Client: The target is an SMP domain-containing protein from Coniochaeta.

Target sequence: MASTKEALHNKAIAGEEISQQVVDELRQEETPEGAQQPPRGSTAAMAQSLHDKQQNLQHVVEEVTSKPESEFTQEDASKVMSAESRAMDGIRPPKGSTSAHVQSVATHNAQAQQQQEDGTAVAA

Starting nanobody sequence: EVQLVESGGGLVQPGRSLTLSCAASGFIFILSPMGWYRQAPGKQRELVAAIRISSTEYADSVKGRFTISRDNAKNSIYLQMNSLRPEDTALYYCAAAGYGDDDDYWGQGTQVTVSS

Predicted structure:
Amino acid sequence: MASTKEALHNKAIAGEEISQQVVDELRQEETPEGAQQPPRGSTAAMAQSLHDKQQNLQHVVEEVTSKPESEFTQEDASKVMSAESRAMDGIRPPKGSTSAHVQSVATHNAQAQQQQEDGTAVAA
Amino acid sequence: EVQLVESGGGLVQPGRSLTLSCAASGFIFILSPMGWYRQAPGKQRELVAAIRISSTEYADSVKGRFTISRDNAKNSIYLQMNSLRPEDTALYYCAAAGYGDDDDYWGQGTQVTVSS
Repeated sequence: MASTKEALHNKAIAGEEISQQVVDELRQEETPEGAQQPPRGSTAAMAQSLHDKQQNLQHVVEEVTSKPESEFTQEDASKVMSAESRAMDGIRPPKGSTSAHVQSVATHNAQAQQQQEDGTAVAA
Repeated sequence: EVQLVESGGGLVQPGRSLTLSCAASGFIFILSPMGWYRQAPGKQRELVAAIRISSTEYADSVKGRFTISRDNAKNSIYLQMNSLRPEDTALYYCAAAGYGDDDDYWGQGTQVTVSS
């Protein structure tokens, strides 16, 4: 059987939302009477951490995509990959992921810039 | 749990317009590539339009007539279908890409019938 922590991990690697509602429900269940918050290392703490990382990933992607794809850089790709890996509970984002797409575009842009700087025209 | 709920299908005359909606929940909406597929009787399911964080893609048969869009505030994607033709008649599905080896997510579909 999957544990609650294993269930959170599986949601994270699948790109499924760990909502603030889920966090709050776990916090309610795990906080001892009279305490202000659950113990460190609890399932609620893990859920809160993953939720926050998912929110950060959304923010990073929104920031990067506020500009045209032709302006995506290798630094943008690195930021998205790092944020996505953290939101996926530390795993490397797979093929078809957001960071994989940003990386592909950034690589194309870098290659186009290098060819222009070398003075070599490349027909479309 | 991931859910995709389509709406907006119906019976329309050729040359008319329809807008399909797909409400999404249960995944990190802005990050998942999403799209519309259709399956006409006796044919294989085919891509109609796809939307990613920064780009869109269309089947050649619908370019210039259909527009996919995203509303992050409503966690929804839309398909604006203009100048409908009888050959657009199909069951239209909303889909979202799964990560890695995960299967894609699919809605139940909404029927579009274009007939005089």

Consultant: Every structure and outcome discussed here is predicted, and none rests on measurement.

Client: The first trial is Tyr105 to Ser in the binder's CDR3, numbering sequentially along each chain. Is that replacement favourable for binding?

Consultant: It is predicted to be neutral, so the starting design remains the incumbent, our best so far. Neither version has a reliable placement on the target, so losing the aromatic ring cannot be tied to any contact.

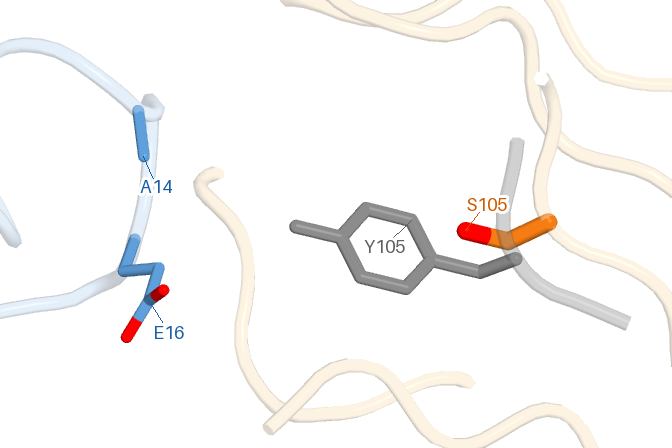
Tyr105 to Ser, with the old side chain in gray, the new one in orange, and target residues Ala14 and Glu16 in blue. Only one of the repeated predictions is pictured each time, with dashes for its possible hydrogen bonds; the discussion ignores those that don't recur across predictions.

Client: Does Ile30 to Leu, in CDR1, weaken binding?

Consultant: No, predicted binding looks unaffected, and the incumbent stays. The replacement only moves a branch in a hydrophobic side chain, and the binder's placement remains uncertain.

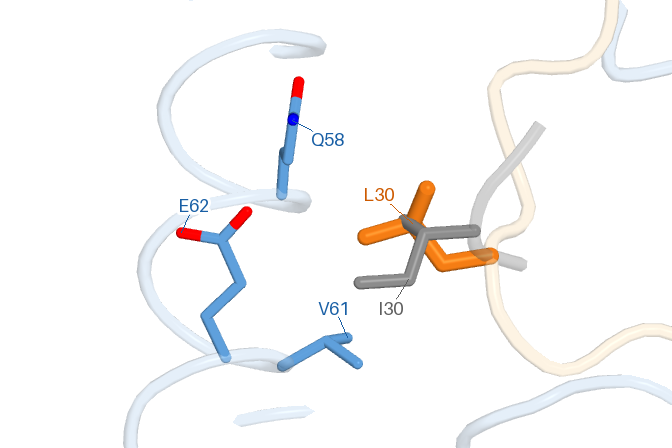
Ile30 to Leu, with target residues Gln58, Val61 and Glu62.

Client: With Ser54 to Gly in CDR2, would the binder hold on more firmly?

Consultant: No, the expected hold is about as firm as before, so Ser54 stays. Glycine removes a hydroxyl and frees the backbone, but no dependable pose emerges.

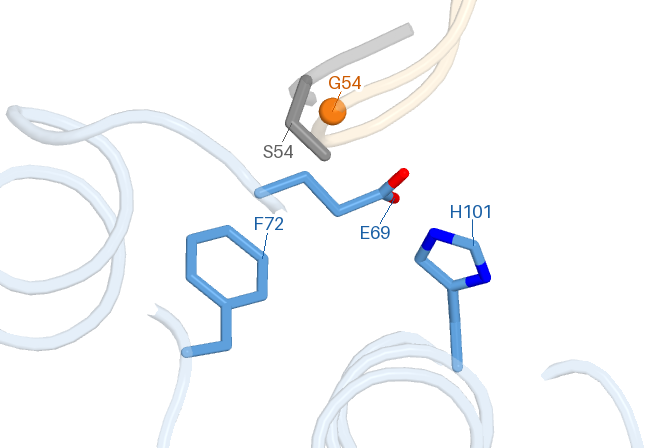
Ser54 to Gly, with target residues Glu69, Phe72 and His101.

Client: Can a CDR1 variant with Ile30 to His and Leu31 to Ser out-bind the incumbent?

Consultant: No, it is predicted to fall short. Two hydrophobic side chains become polar, which may remove useful packing surface, but neither design has a trustworthy pose to support that reading.

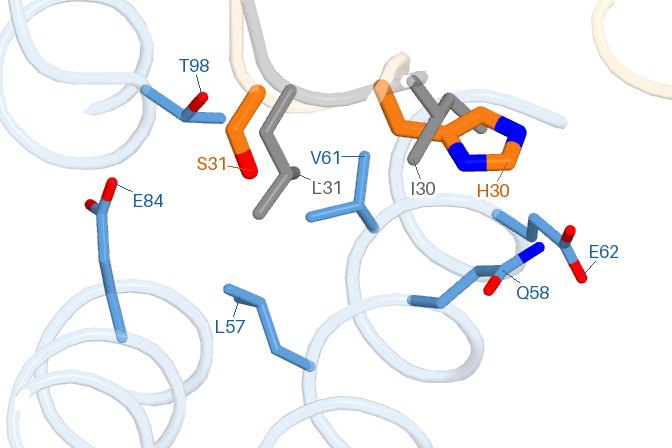
Ile30 to His and Leu31 to Ser, with target residues Leu57, Gln58, Val61 and Thr98.

Client: Do Arg52 to Leu and Ile53 to Leu, in CDR2, sacrifice binding strength?

Consultant: No, computed strength is preserved, though the tie leaves the incumbent in place. The loop loses a positive charge, and how it meets the target is still unresolved.

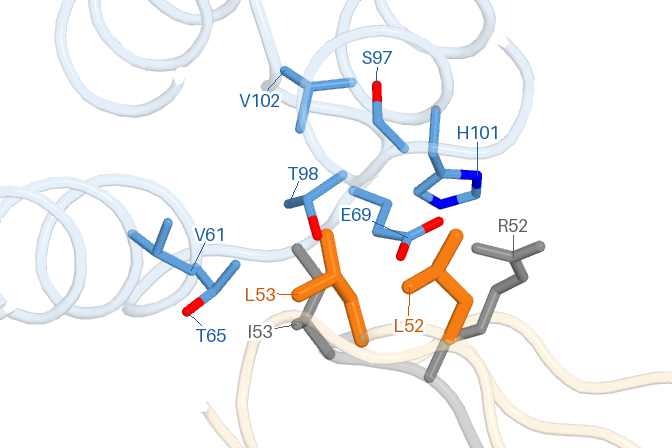
Arg52 to Leu and Ile53 to Leu, with target residues Thr65, Thr98 and His101.

Client: Is Ile53 to Tyr a favourable change?

Consultant: Yes, the prediction is favourable, and this becomes the incumbent. The binder now has a credible pose, with Tyr53 lying against the target's helical residues Thr65, Thr98 and His101 and hydrogen bonding to that Thr98. The broad ring plausibly anchors CDR2 by spanning these residues.

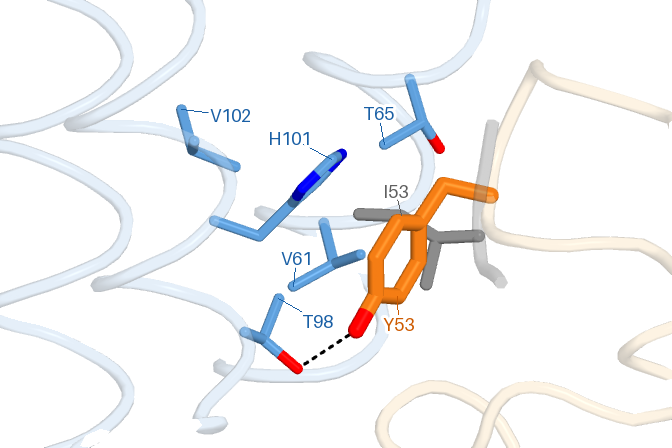
Ile53 to Tyr, with target residues Thr65, Thr98 and His101.

Client: Do Tyr53 to Asn and Ser54 to Asn weaken binding?

Consultant: Yes, they are predicted to, and both are dropped. In the incumbent, Tyr53 makes the contacts just described, while Ser54 touches target Thr65 and hydrogen bonds to the backbone of target Lys67. With two asparagines the pose becomes uncertain. Losing the ring is a likely cause, but the trial does not separate the replacements.

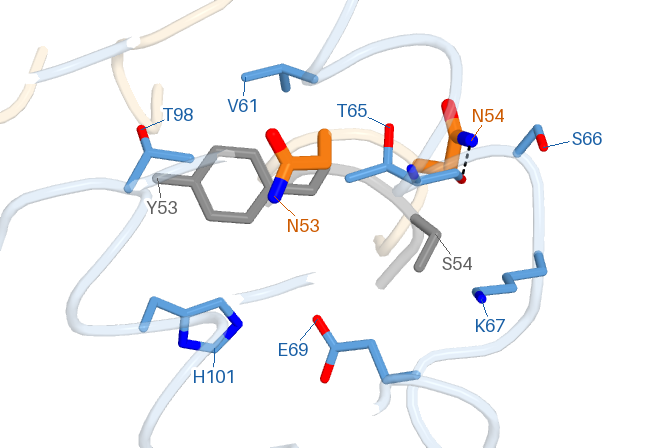
Tyr53 to Asn and Ser54 to Asn, with target residues Thr65, Lys67, Thr98 and His101.

Client: Would Ile28 to Arg and Ile30 to Val, in CDR1, give a firmer hold?

Consultant: No, the modelled hold is less firm. The incumbent's Ile28 rests on target Gly15 and Gln54, with a hydrogen bond between its backbone and that glycine's, while Ile30 meets target Gln58 and Val61. The variant has no reliable pose. A long, charged arginine may fit poorly, or the shorter valine may pack less well.

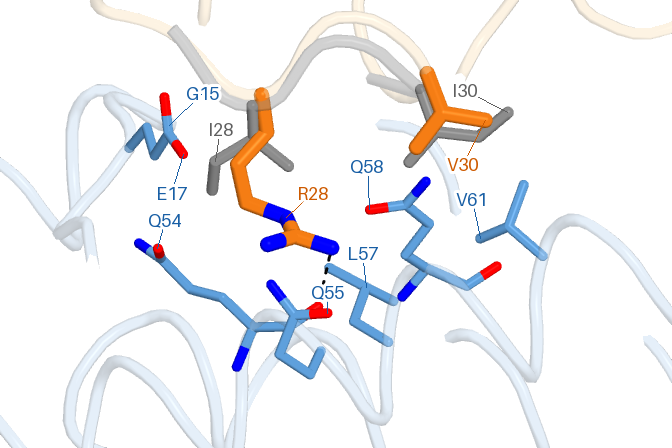
Ile28 to Arg and Ile30 to Val, with target residues Gly15, Gln54, Gln58 and Val61.

Client: Can Tyr99 to Trp with Gly100 to Gln, in CDR3, beat the incumbent?

Consultant: No, its predicted binding falls short. Tyr99 nestles among target Ala14, Gly15, Met88, Pro94 and Ser97 and hydrogen bonds to target Glu84, while Gly100 only grazes target Lys95. The variant cannot be placed with confidence. Tryptophan is bulkier and lacks the hydroxyl, though glutamine could also disturb the loop.

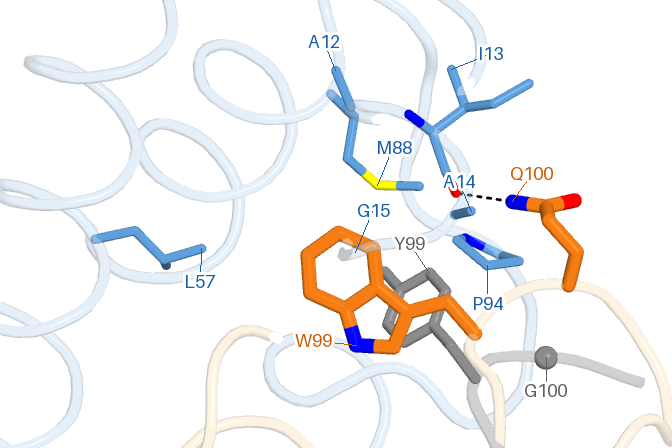
Tyr99 to Trp and Gly100 to Gln, with target residues Ala14, Gly15, Met88 and Pro94.

Client: Does Tyr99 to Phe alone sacrifice binding strength?

Consultant: Yes, predicted strength is sacrificed, so Tyr99 stays. Phenylalanine keeps the ring and removes only the hydroxyl, yet the pose is no longer dependable. This suggests that the hydrogen bond to the carboxylate of target Glu84 helps seat the binder.

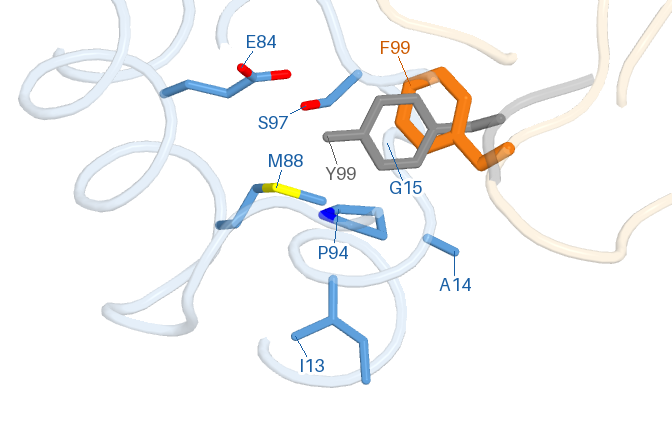
Tyr99 to Phe, with target residues Ala14, Glu84, Met88 and Pro94.

Client: Is Leu31 to Ile, in CDR1, favourable for binding?

Consultant: Yes, it is computed to be favourable, and Ile31 joins Tyr53 in the incumbent. Like leucine, it packs against target Leu57 and Thr98, but its backbone now also hydrogen bonds to that threonine. Branching closer to the backbone may position the loop better. The gain comes despite binder Ser54 losing its bond to target Lys67.

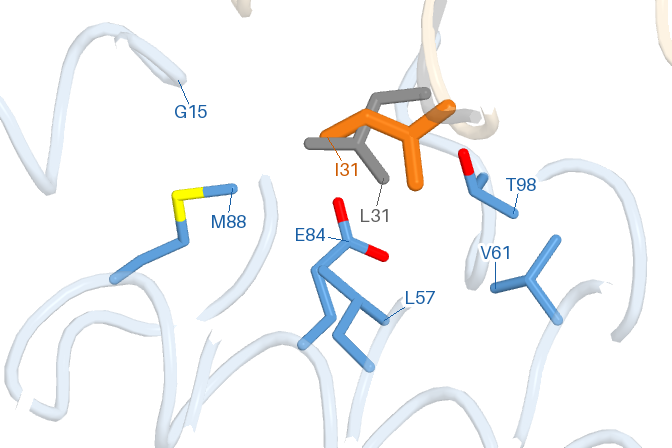
Leu31 to Ile, with target residues Leu57, Val61 and Thr98.

Client: Does Ser54 to Lys weaken binding?

Consultant: Yes, modelled binding weakens, and serine stays. Ser54 only brushes target Lys67 and Glu69, whereas lysine hydrogen bonds to the backbone of target Ser66 and forms no salt bridge with the glutamate. These contacts do not explain the loss, although restraining a long, flexible side chain can be costly.

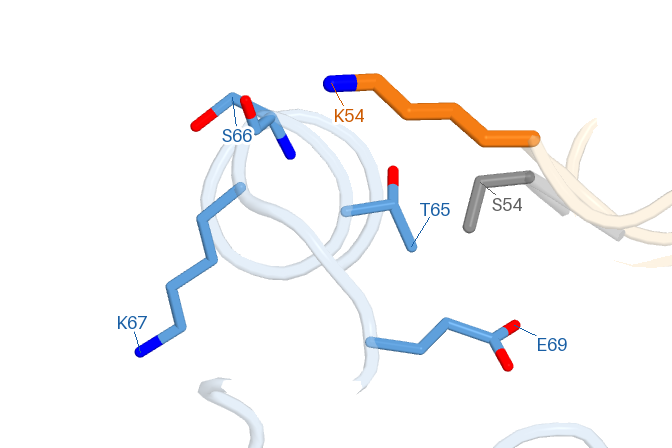
Ser54 to Lys, with target residues Ser66, Lys67 and Glu69.

Client: With Arg52 to Phe and Tyr53 to Leu, would the binder hold on more firmly?

Consultant: Yes, more firmly in the prediction, and both enter the incumbent. Arg52 touches and hydrogen bonds to target His101, whereas Phe52 lies against target Thr98 and His101. Leu53 keeps the tyrosine's packing partners without its hydrogen bond, and binder Ile30 loses contact with target Glu62.

Nonpolar packing on the threonine methyl and histidine ring may outweigh the lost bonds, but neither replacement earns the credit alone. Leu53 brings no gain alongside Leu52 in the starting design, so its surroundings appear to matter.

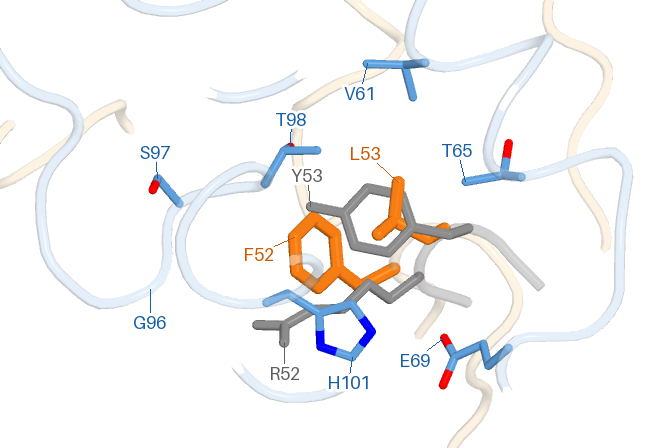
Arg52 to Phe and Tyr53 to Leu, with target residues Thr65, Thr98 and His101.

Client: Can the Phe52 to His variant out-bind the incumbent?

Consultant: No, the prediction is a tie, and Phe52 stays. Histidine trades packing against target Thr98 and His101 for a hydrogen bond to the threonine. Meanwhile, binder Ser55 gains a hydrogen bond to target His101, and binder Ile30 regains target Glu62. These exchanges seem to balance.

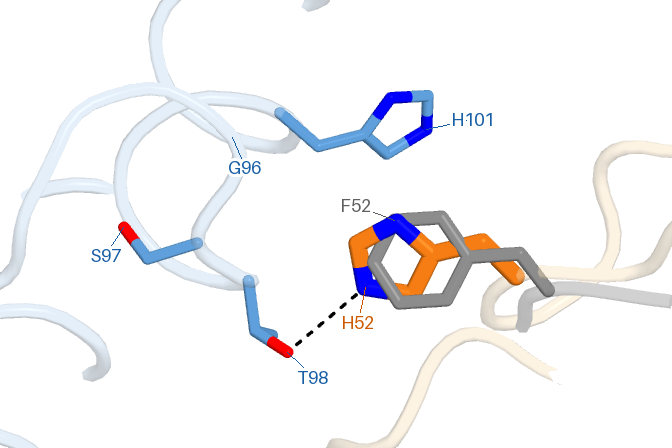
Phe52 to His, with target residues Ser97, Thr98 and His101.

Client: Do Ile30 to Val in CDR1 and Gly98 to Asn in CDR3 sacrifice binding strength?

Consultant: Yes, the predicted loss is large. Val30 still meets target Gln58 and Val61. Binder Gly98 has no steady target contact, and Asn98 merely grazes target Ala14. Elsewhere, binder Tyr99 loses both its packing and its hydrogen bond with target Glu84, which a new hydrogen bond from binder Tyr105 to target Glu16 apparently cannot offset.

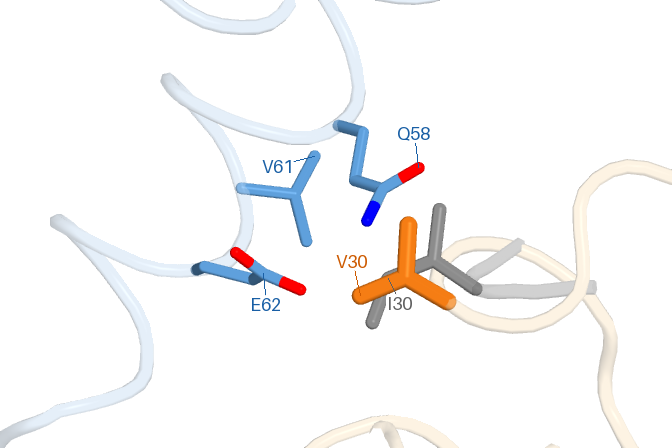
Ile30 to Val, with target residues Gln58, Val61 and Glu62.

Client: Is Gly98 to Asn favourable by itself?

Consultant: No, it is predicted to be strongly unfavourable, even without Val30. Asn98 again only skims target Ala14, while binder Tyr99 loses its hydrogen bond to target Glu84 and its packing there and on target Pro94. Binder Ile30 gains contact with target Glu62, and binder Tyr105 bonds to target Glu16. I infer that, in this version of the loop, asparagine dislodges the neighbouring tyrosine.

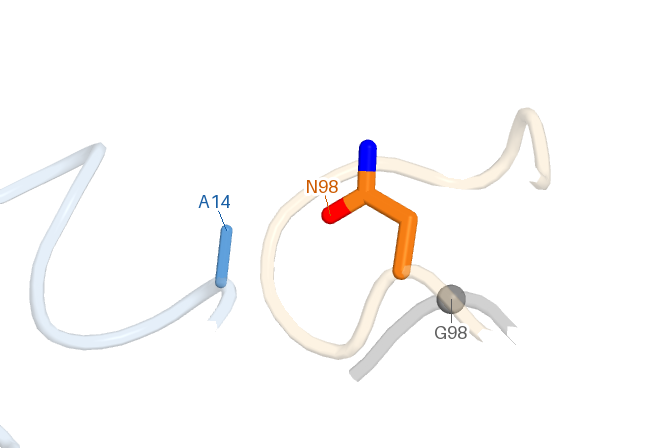
Gly98 to Asn, with target residue Ala14.

Client: Do Ile30 to Val and Tyr99 to Arg weaken binding?

Consultant: Yes, expected binding is weaker, and neither is kept. Val30 retains target Gln58 and Val61. Arg99 forms a salt bridge with target Glu84 and still meets target Ala14 and Met88, but lacks the tyrosine's packing against target Gly15, Glu84 and Pro94. Charge pairing may be a poor substitute for the ring's fit, though valine could contribute to the loss.

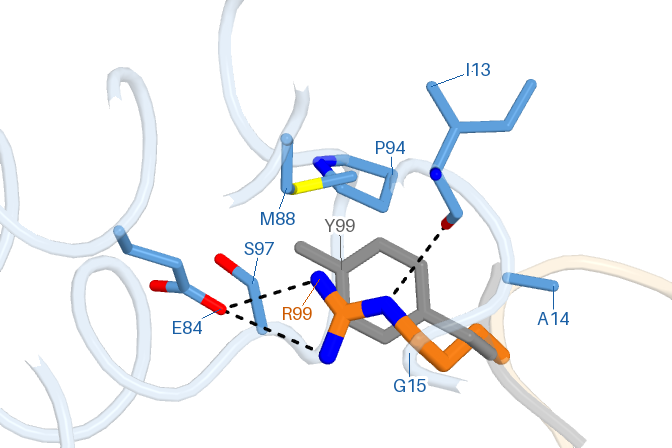
Tyr99 to Arg, with target residues Ala14, Glu84, Met88 and Pro94.

Client: Would Ile30 to Val, combined with Ala97 to Asp in CDR3, tighten the hold?

Consultant: No, the computed hold is far less firm. In the incumbent, Ile30 meets target Gln58 and Val61, while Ala97 makes no lasting target contact. The variant has no reliable pose, so contacts cannot settle the cause. A charge at the base of CDR3 might distort the loop.

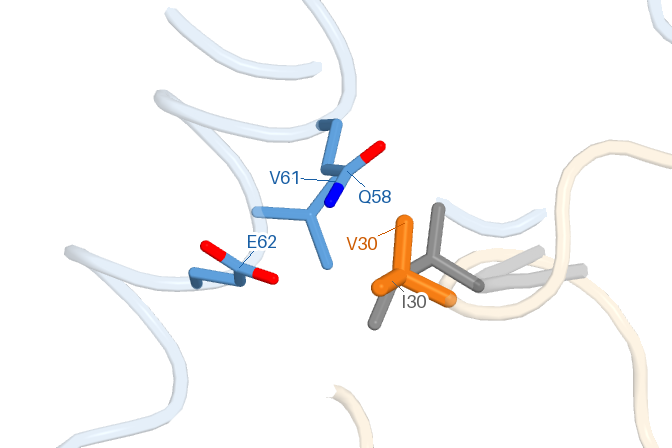
Ile30 to Val, with target residues Gln58, Val61 and Glu62.

Client: Can a variant with Gly98 to Asn and Gly100 to Leu out-bind the incumbent?

Consultant: Yes, it is predicted to, and it becomes the incumbent. Where Gly100 scarcely reaches target Pro94, Leu100 packs against target Ile13, a good hydrophobic match. Asn98 still only grazes target Ala14. The binder also gains packing from framework Val2 to target Glu16, from Ile28 to target Leu57, and from Ile30 to target Glu62.

Because Asn98 alone fares so badly, Leu100 accounts for the reversal, perhaps by securing the loop around Tyr99. Whether Asn98 helps once leucine is present is unknown.

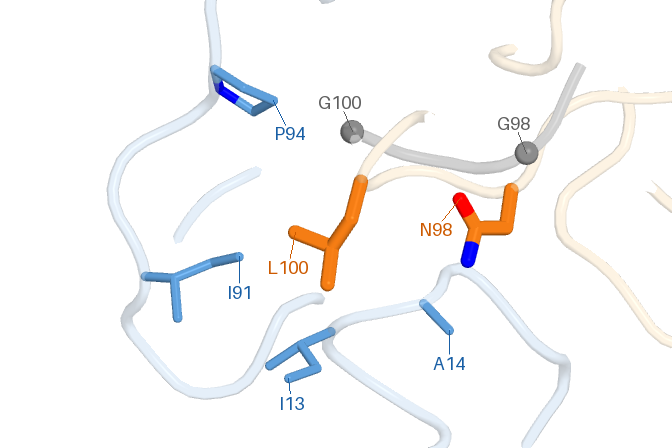
Gly98 to Asn and Gly100 to Leu, with target residues Ile13, Ala14, Ile91 and Pro94.

Client: Which design is best overall?

Consultant: This incumbent, which carries Leu31 to Ile, Arg52 to Phe, Ile53 to Leu, Gly98 to Asn and Gly100 to Leu. Its predicted binding is far better than the starting design's, and its interface is modelled with confidence.

Final sequence: EVQLVESGGGLVQPGRSLTLSCAASGFIFIISPMGWYRQAPGKQRELVAAIFLSSTEYADSVKGRFTISRDNAKNSIYLQMNSLRPEDTALYYCAAANYLDDDDYWGQGTQVTVSS

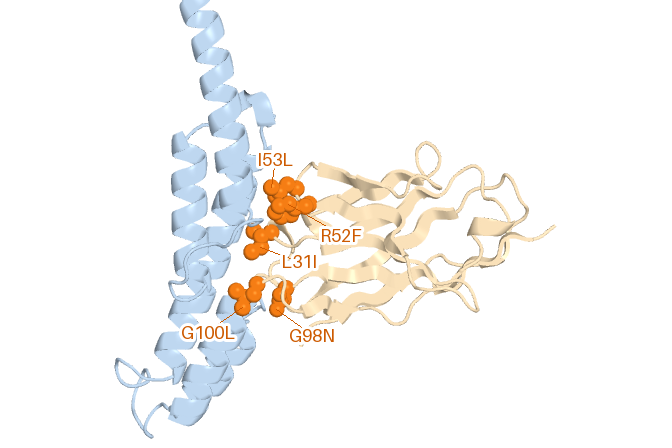
The whole final complex, with the target in pale blue, the binder in pale orange, and side chains that differ from the start as orange spheres.

Client: What does this target want from a binder?

Consultant: In CDR3, the predictions favour tyrosine at 99, its ring among target Ile13, Ala14, Met88, Ile91 and Pro94 and its hydroxyl available to target Glu84. Beside it, they favour hydrophobic Leu100 against target Ile13, at least when paired with Asn98.

In CDR1, they favour branched hydrophobic side chains at 28, 30 and 31 along the target helix from Gln54 to Glu62, with isoleucine preferred to leucine at 31. The backbones of binder Gly26 and Ile28 hydrogen bond to those of target loop residues Glu17 and Gly15, while binder Val2 and Tyr105 meet target Glu16.

In CDR2, they favour Phe52 with Leu53, which together cover target Ser97, Thr98 and His101 in the final model, although histidine at 52 does about as well in its trial. The binder's small, polar Ser54 ends up hydrogen bonding to target Glu69.

The predictions argue against binder Phe99, Lys54, and Asn98 without Leu100. They also disfavour Trp99, Arg99, Asp97, asparagines at 53 and 54, and polar or charged replacements of the CDR1 hydrophobic residues, but those warnings are less certain because each comes from a paired replacement.